User: Which surface does the binder cover on this target, a sulfhydryl oxidase from Klosneuvirinae?

Target sequence: MRPEVWGPHAWIFLHSITMNYPDKPSNQDKKEMKDFFSSLKYVLPCDKCSKNLQKHMIKYPLTDNVLSSRDSLIRWLIDIHNEVNRDNNKPIYSYSTAKNKLENLYK

Starting minibinder: MSDESSERSERLIRALIRILKRLIEEVEDEEDAQTIEALLRGLMEALSAGDLEGAREFFMALIVFLFGDRPSDDWLNF

Computed backbone of the complex, before any changes:
């Protein structure tokens, strides 16, 4: 399947996961989310996408502070999404604009 | 496939299943729910068998099925 078909769906999926993360996550919630993002290389259908995502996760590590709330996790993935887009000469948006775009997808 | 690699794969499978089940619980259409369950079962069987290429194909099909109808915009486009 072509990257232009996968890209938008993959981003919607990943952002949906962060938006469904608990406001007050348990230690189990944090562990599962950390395991999920570390395992993306096994399930993403595009090796370039997986490697690019992993590269930016080094710059924006998935720390305990990031995992401490839904809002911090959403911000984290938006930052990574913007870095991936920057590398591909695609639009980047502020947190508030990007979050509004995501919220409109779920209305 | 080593025992430690198999245990890591099993933990990753369980985390993926829990996350996907949370997303899937919002699905109201019975036919769609049956399709999602079949794709998730295929993904689980492929991962358990160590068939990573098959697992990617099932994961890909699941994501396209769940989100393929949503409008994209310039930020989401590849």

Advisor: It covers a mostly helical face. Binder helices 1 and 3 lie across a hydrophobic patch around the target's Phe13, Phe36 and Val43, bordered by the acidic Glu32, Asp35 and Asp47. The binder's tail reaches toward the target's His81 and Lys101. All structures and binding outcomes here are predictions, with no measured affinities behind them.

User: What does L12W do? The binder's Leu12 rests on the target's Asp35, Ser39 and Tyr42.

Advisor: Computed binding holds about level, so the starting design remains the parent sequence. Tryptophan lies against the target's Phe36, Ser39 and Val43 and hydrogen-bonds to the Phe36 backbone. It may simply trade old contacts for equally useful ones.

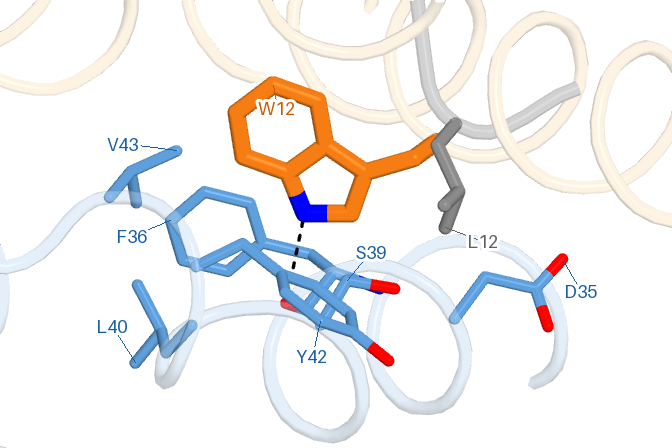
L12W beside target Asp35, Phe36, Ser39, Tyr42 and Val43, with the old side chain gray, the new one orange and target residues blue. In every panel, a dashed line is a polar contact in that particular model; the text follows the consensus of the predictions, so the two can differ.

User: And F59H? The binder's Phe59 sits against the target's Phe13 and Val43.

Advisor: Computed binding goes down, and the variant has no reliable docked position. Histidine is smaller and more polar, which probably suits this greasy patch poorly.

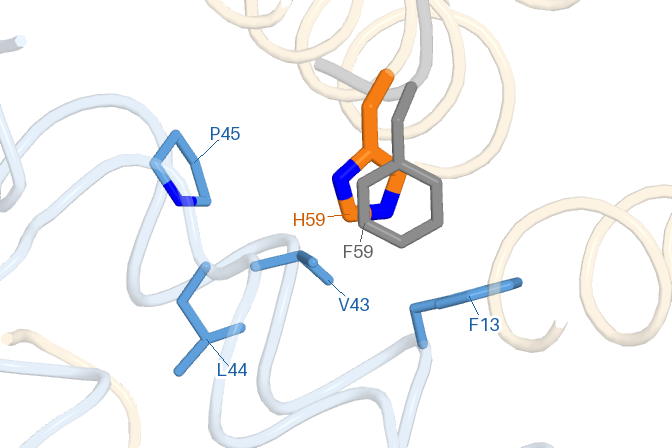
F59H with target Phe13, Val43, Leu44 and Pro45.

User: What about V64I+G68N? Binder Val64 touches target Met1 and His9, while Gly68 just grazes that histidine.

Advisor: Computed binding goes up sharply, making this the parent sequence. Both positions keep their partners, and binder Ile63 adds contact with target Ala10. Isoleucine may fill the space better, and replacing glycine may steady the helix, but the contacts hardly explain so large a gain.

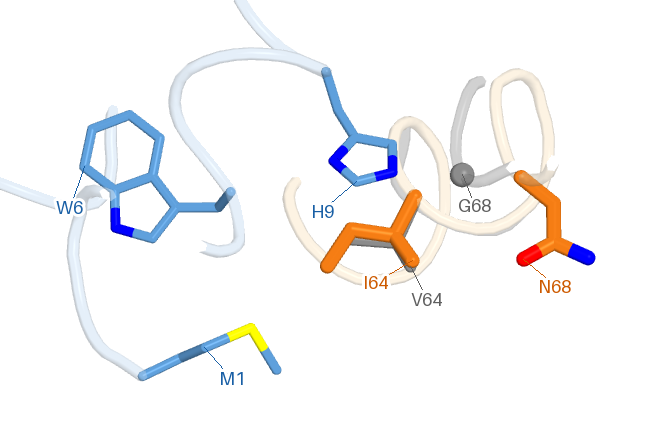
V64I+G68N near target Met1, Trp6 and His9.

User: How does A15V+F59E fare? Binder Ala15 meets target Asp35, and Phe59 covers target Phe13 and Val43.

Advisor: It sends computed binding far down, with no dependable model of the complex. Burying glutamate against hydrophobic residues is a likely cost, though valine could also crowd the interface.

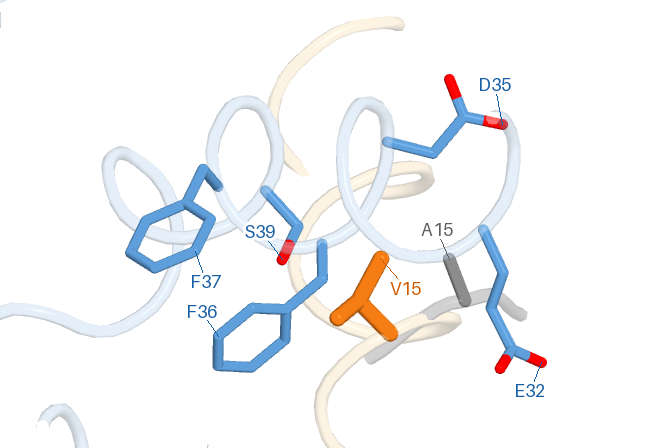
A15V near target Asp35 and Phe36, with the variant laid onto the earlier design's pose.

User: Take R11L+L20Q+L52V+A55K. Binder Arg11 forms a salt bridge with target Asp35 and Leu20 touches target Phe13. Leu52 contacts target Tyr42, which Ala55 only brushes.

Advisor: Computed binding goes down steeply, and the binder's placement becomes uncertain. Removing a charge pair and putting a polar group beside the target's Phe13 could both hurt, but their effects cannot be separated.

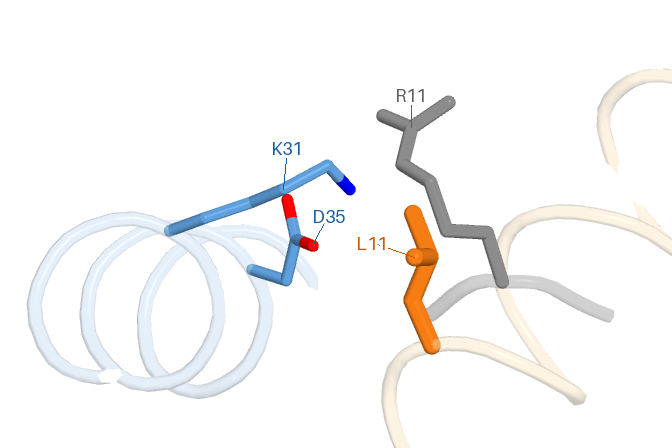
R11L with target Lys31 and Asp35.

User: What happens with L20F+L47F? Binder Leu20 leans on target Phe13, and Leu47 scarcely reaches target Tyr42.

Advisor: Down goes computed binding. The binder's Phe20 still meets target Phe13, but Phe47 finds no consistent partner. Helix 1 loses contacts with target Glu32, Ser38 and Tyr42, suggesting that the added bulk shifts it.

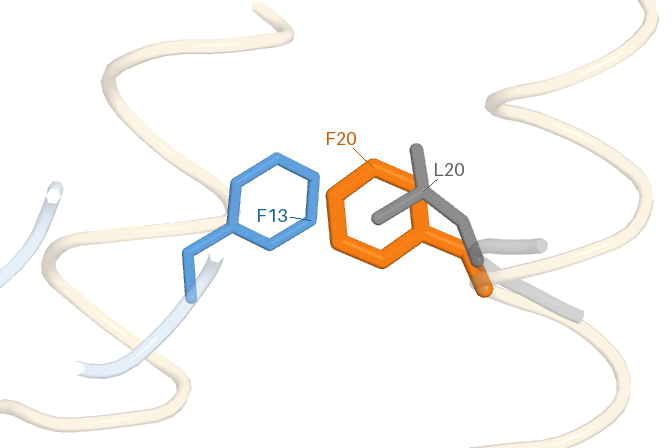
L20F at target Phe13, with the old binder laid onto the new pose.

User: And P71L+D73E? Binder Pro71 touches target Leu105, and Asp73 pairs with target Lys101.

Advisor: For this variant, computed binding goes down. Leucine reaches target Pro8 and His9, while glutamate loses the salt bridge. The binder's neighboring Arg70 and Asp74 also shed contacts, so the tail may be seated less well.

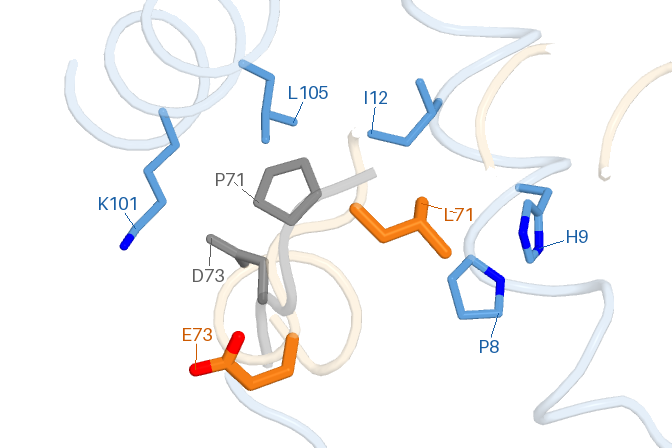
P71L+D73E among target Pro8, His9, Ile12, Lys101 and Leu105.

User: What does S9K do? The binder's Ser9 hydrogen-bonds to the target's Tyr42.

Advisor: Computed binding goes up, and S9K joins the parent sequence. Lysine lies against that tyrosine, and its long hydrocarbon stem plausibly offers the ring more than the serine hydrogen bond does.

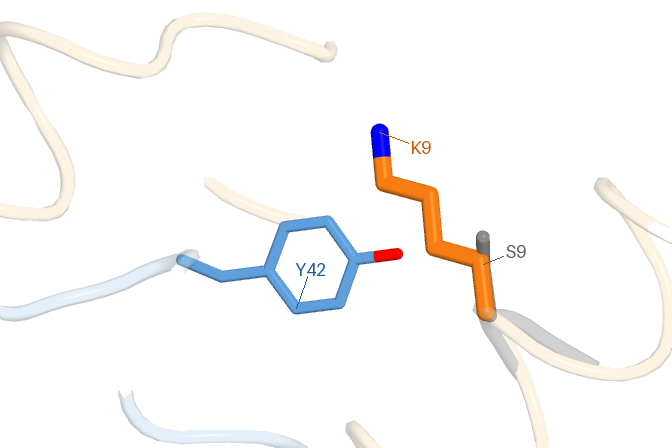
S9K beside target Tyr42.

User: How about I19Q+L52K? Binder Ile19 contacts target Ile17, Glu32 and Phe36, and Leu52 rests on target Tyr42.

Advisor: With this pair computed binding goes up, so both are carried forward. Glutamine keeps contact with target Ile17 and Phe36, while lysine forms a salt bridge with target Asp47. That charge pair is a plausible contributor, though neither substitution is tested alone.

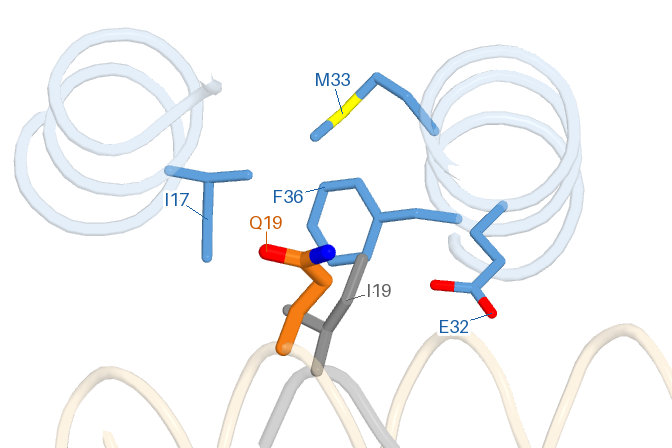
I19Q with target Ile17, Glu32, Met33 and Phe36.

User: Consider R8L+L12A+L47M+I64R. Binder Arg8 is near the like-charged target Lys41, and Leu12 spans target Asp35, Ser38, Ser39 and Tyr42. Leu47 grazes target Tyr42 and Val43, and Ile64 touches target Met1 and His9.

Advisor: Computed binding goes down a long way. Leu8 has no steady partner, Ala12 keeps only the target serines, Met47 meets target Val43, and Arg64 loses target Met1. Thinner packing at binder positions 12 and 64 may outweigh any relief from charge repulsion.

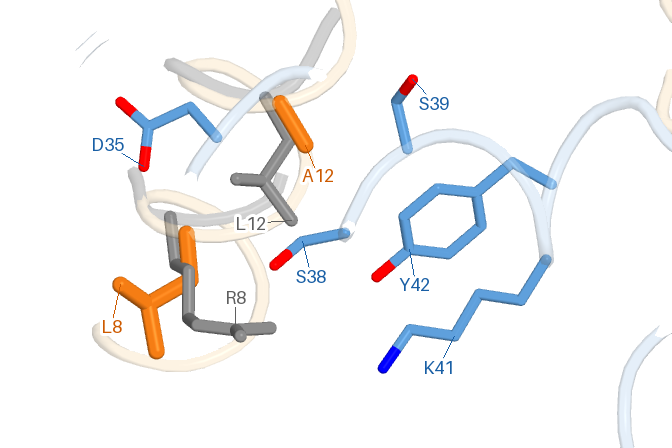
L12A and R8L near target Asp35, Ser38, Ser39, Lys41 and Tyr42.

User: What of Q19I+F59M+I64V+D73G? Binder Gln19 touches target Ile17 and Phe36, and Phe59 target Phe13 and Val43. Ile64 meets target Met1 and His9, while Asp73 pairs with target Lys101.

Advisor: The combination takes computed binding down. Isoleucine adds target Glu32 and Met33, methionine keeps the phenylalanine's partners, and valine swaps target His9 for Trp6. Both binder Gly73 and Asp74 lack the former salt bridges to target Lys101. That loss, or the missing ring at binder position 59, could be responsible.

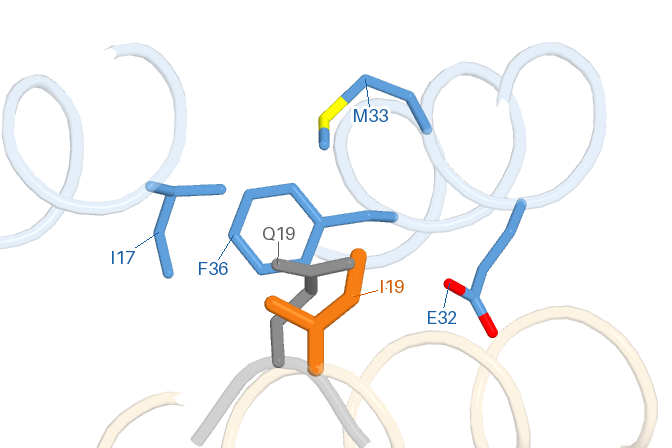
Q19I among target Ile17, Glu32, Met33 and Phe36.

User: And R22E+F59L+I63E+D74E? Binder Arg22 pairs with target Glu32, Phe59 covers target Phe13 and Val43, and Ile63 touches target His9, Ala10 and Phe13. Asp74 contacts target Pro91, Tyr93 and Lys101.

Advisor: Computed binding goes down heavily, and no trustworthy arrangement emerges. Likely problems are that binder Glu22 would face another acid and Glu63 would bring charge into the hydrophobic center.

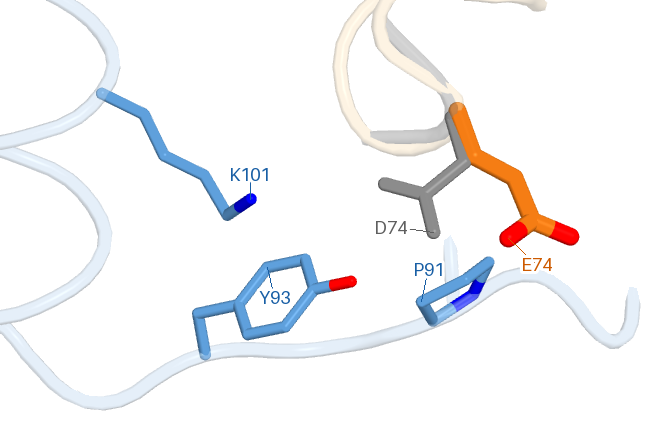
D74E with target Pro91, Tyr93 and Lys101.

User: What about L23H+W75I? Binder Leu23 touches target Phe13, Ser16 and Ile17. Trp75 nestles among target His15, Ile78, His81, Tyr93, Ala98, Lys101 and Leu102, with hydrogen bonds that include one to target Asn82.

Advisor: Here computed binding goes down. Histidine keeps target Phe13 and hydrogen-bonds to Ser16, but isoleucine retains only target Ala98, Lys101 and Leu102. The smaller side chain probably underfills the pocket, although histidine may share the blame.

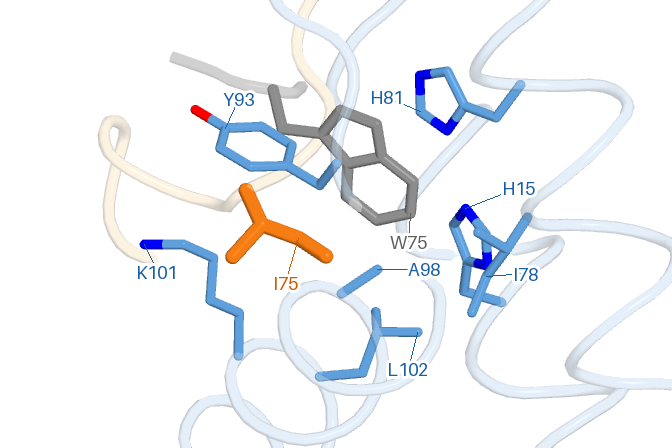
W75I among target His15, Ile78, His81, Tyr93, Ala98, Lys101 and Leu102.

User: How does M60F fare? The binder's Met60 lies against the target's Met1, Trp6 and Pro45.

Advisor: This substitution brings computed binding down. Phenylalanine keeps target Met1 and Trp6 but loses Pro45, so a flexible chain seems to fit this recess better than a rigid ring.

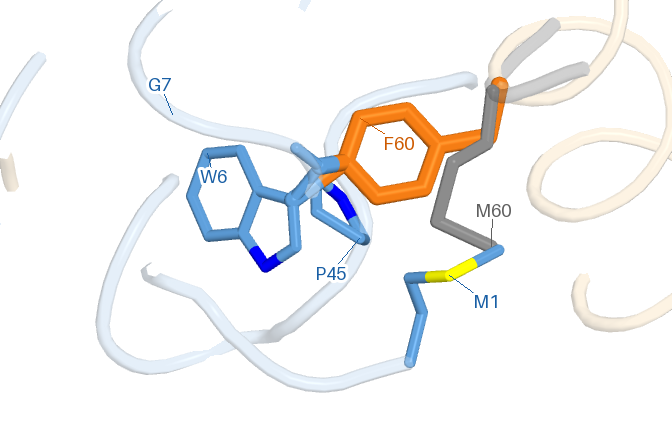
M60F near target Met1, Trp6, Gly7 and Pro45.

User: Take L12M+L23P+I64K+P71R. Binder Leu12 spans target Asp35, Ser38, Ser39 and Tyr42, and Leu23 meets target Phe13, Ser16 and Ile17. Ile64 touches target Met1 and His9, and Pro71 brushes target Leu105.

Advisor: Computed binding goes down markedly. Met12 has no stable contact, Pro23 turns up at target Tyr106, Lys64 keeps only target Met1, and Arg71 meets target Pro8 and Ile12. Helix 1 appears displaced, perhaps because proline disrupts its backbone.

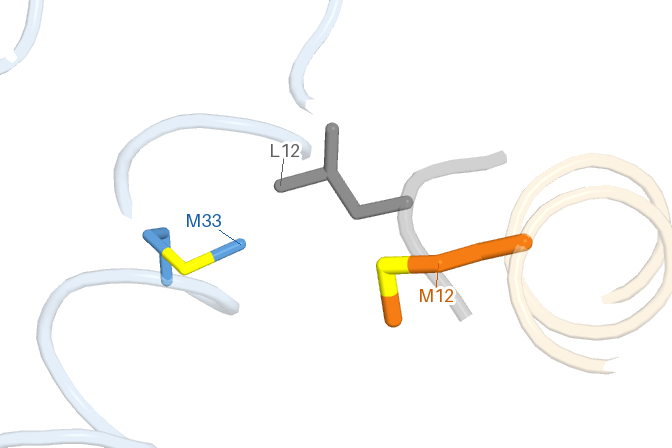
L12M near target Met33, with the old binder laid onto the new pose.

User: And R11W+R18F+Q19N+D73E? Binder Arg11, Arg18 and Asp73 form salt bridges with target Asp35, Glu32 and Lys101, respectively. Gln19 touches target Ile17 and Phe36.

Advisor: By a wide margin, computed binding goes down. Trp11 rests on target Asp35, and Phe18 on target Gln28, Asp29 and Glu32. Asn19 adds a hydrogen bond to the target's Glu32 backbone, and Glu73 keeps the salt bridge. Aromatic rings are probably poor replacements for arginines along this acidic edge.

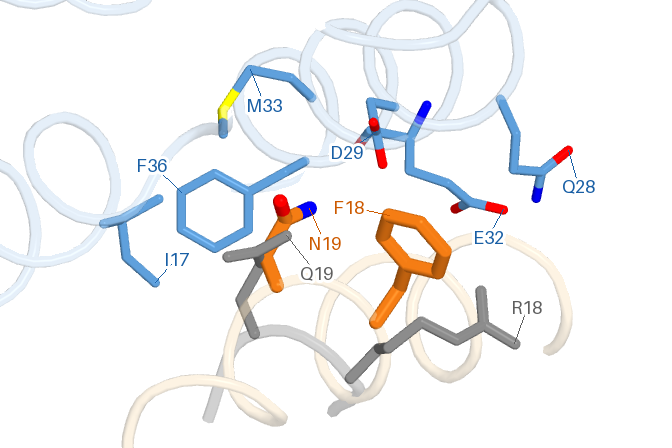
Q19N and R18F with target Ile17, Gln28, Asp29, Glu32 and Phe36.

User: What does R8Y+I64K do? Binder Arg8 sits near target Lys41, and Ile64 contacts target Met1 and His9.

Advisor: Computed binding goes down. Tyrosine only skims target Ser38 and Lys41, while lysine keeps target His9 but loses Met1. Binder position 64 may prefer a hydrophobic side chain, though the tyrosine's effect is unresolved.

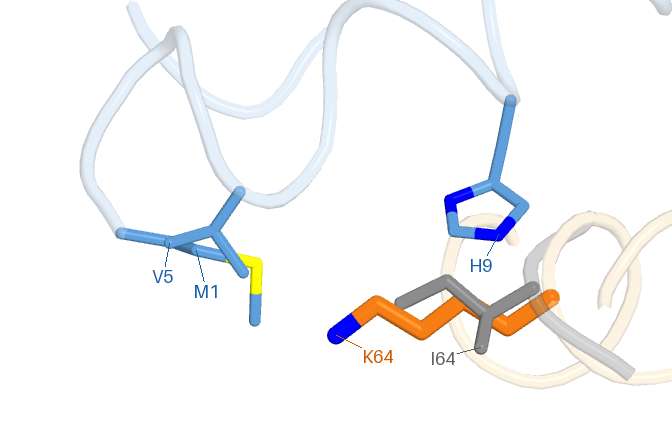
I64K near target Met1, Val5 and His9.

User: How about L12V+E45R+F59W+P71M? Binder Leu12 spans target Asp35, Ser38, Ser39 and Tyr42, and Glu45 has no steady partner. Phe59 covers target Phe13 and Val43, and Pro71 brushes target Leu105.

Advisor: Computed binding goes up, and the variant becomes the parent sequence. Valine keeps the leucine's partners, and arginine stays out of contact. Tryptophan extends to target Ala10, Leu44 and Pro45, while methionine reaches target Pro8, His9 and Ile12. Broader hydrophobic coverage probably compensates for binder Asp73 losing its salt bridge, but no substitution can be credited alone.

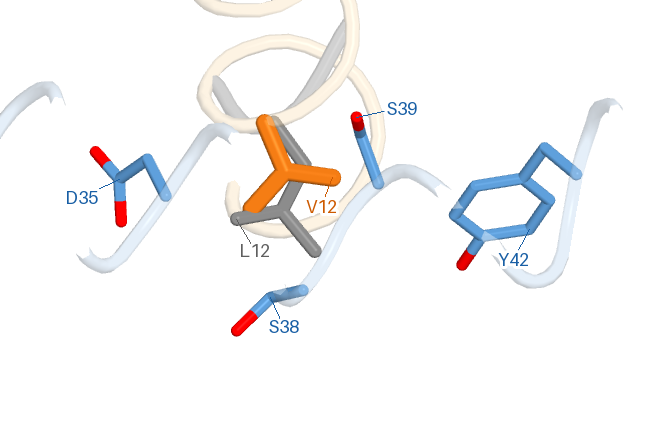
L12V with target Asp35, Ser38, Ser39 and Tyr42.

User: Which design comes out best?

Advisor: The one carrying S9K+L12V+I19Q+E45R+L52K+F59W+V64I+G68N+P71M. Its computed binding is far above that of the starting design, and its interface is predicted with confidence.

Final sequence: MSDESSERKERVIRALIRQLKRLIEEVEDEEDAQTIEALLRGLMRALSAGDKEGAREFWMALIIFLFNDRMSDDWLNF

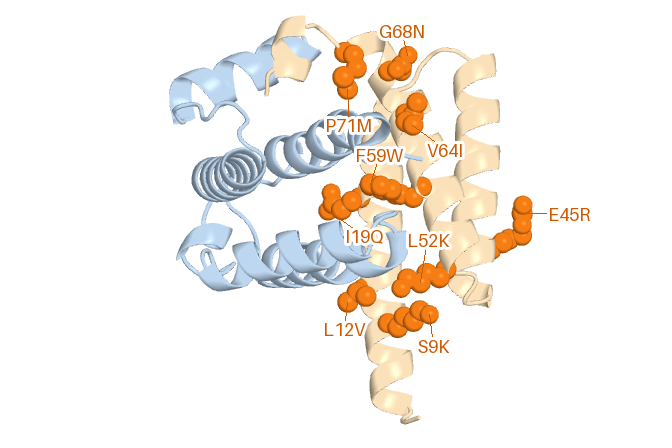
The whole final complex, with the target pale blue, the binder pale orange and side chains that differ from the start as orange spheres.

User: So what does this target want from a binder?

Advisor: The predictions favor a hydrophobic center around the target's Phe13 and Val43: a large aromatic at binder position 59, with aliphatic residues at 16, 20, 23 and 63. Beside it, they favor flexible methionine at binder position 60 and isoleucine at 64, with tryptophan at 75 in the pocket by target His81 and Leu102. Binder position 12 accommodates leucine, valine or tryptophan.

Around the rim, they favor positive binder residues: Arg11 facing target Asp35, Arg18 and Arg22 facing target Glu32, Lys52 and Arg56 facing target Asp47, and Lys9 along target Tyr42.

They argue against polar or charged residues in the center, aromatic rings at binder positions 20 and 60, proline in helix 1 and removal of the rim arginines that pair with acids. Only S9K, L12W, F59H and M60F are tested singly, so the other preferences are more tentative.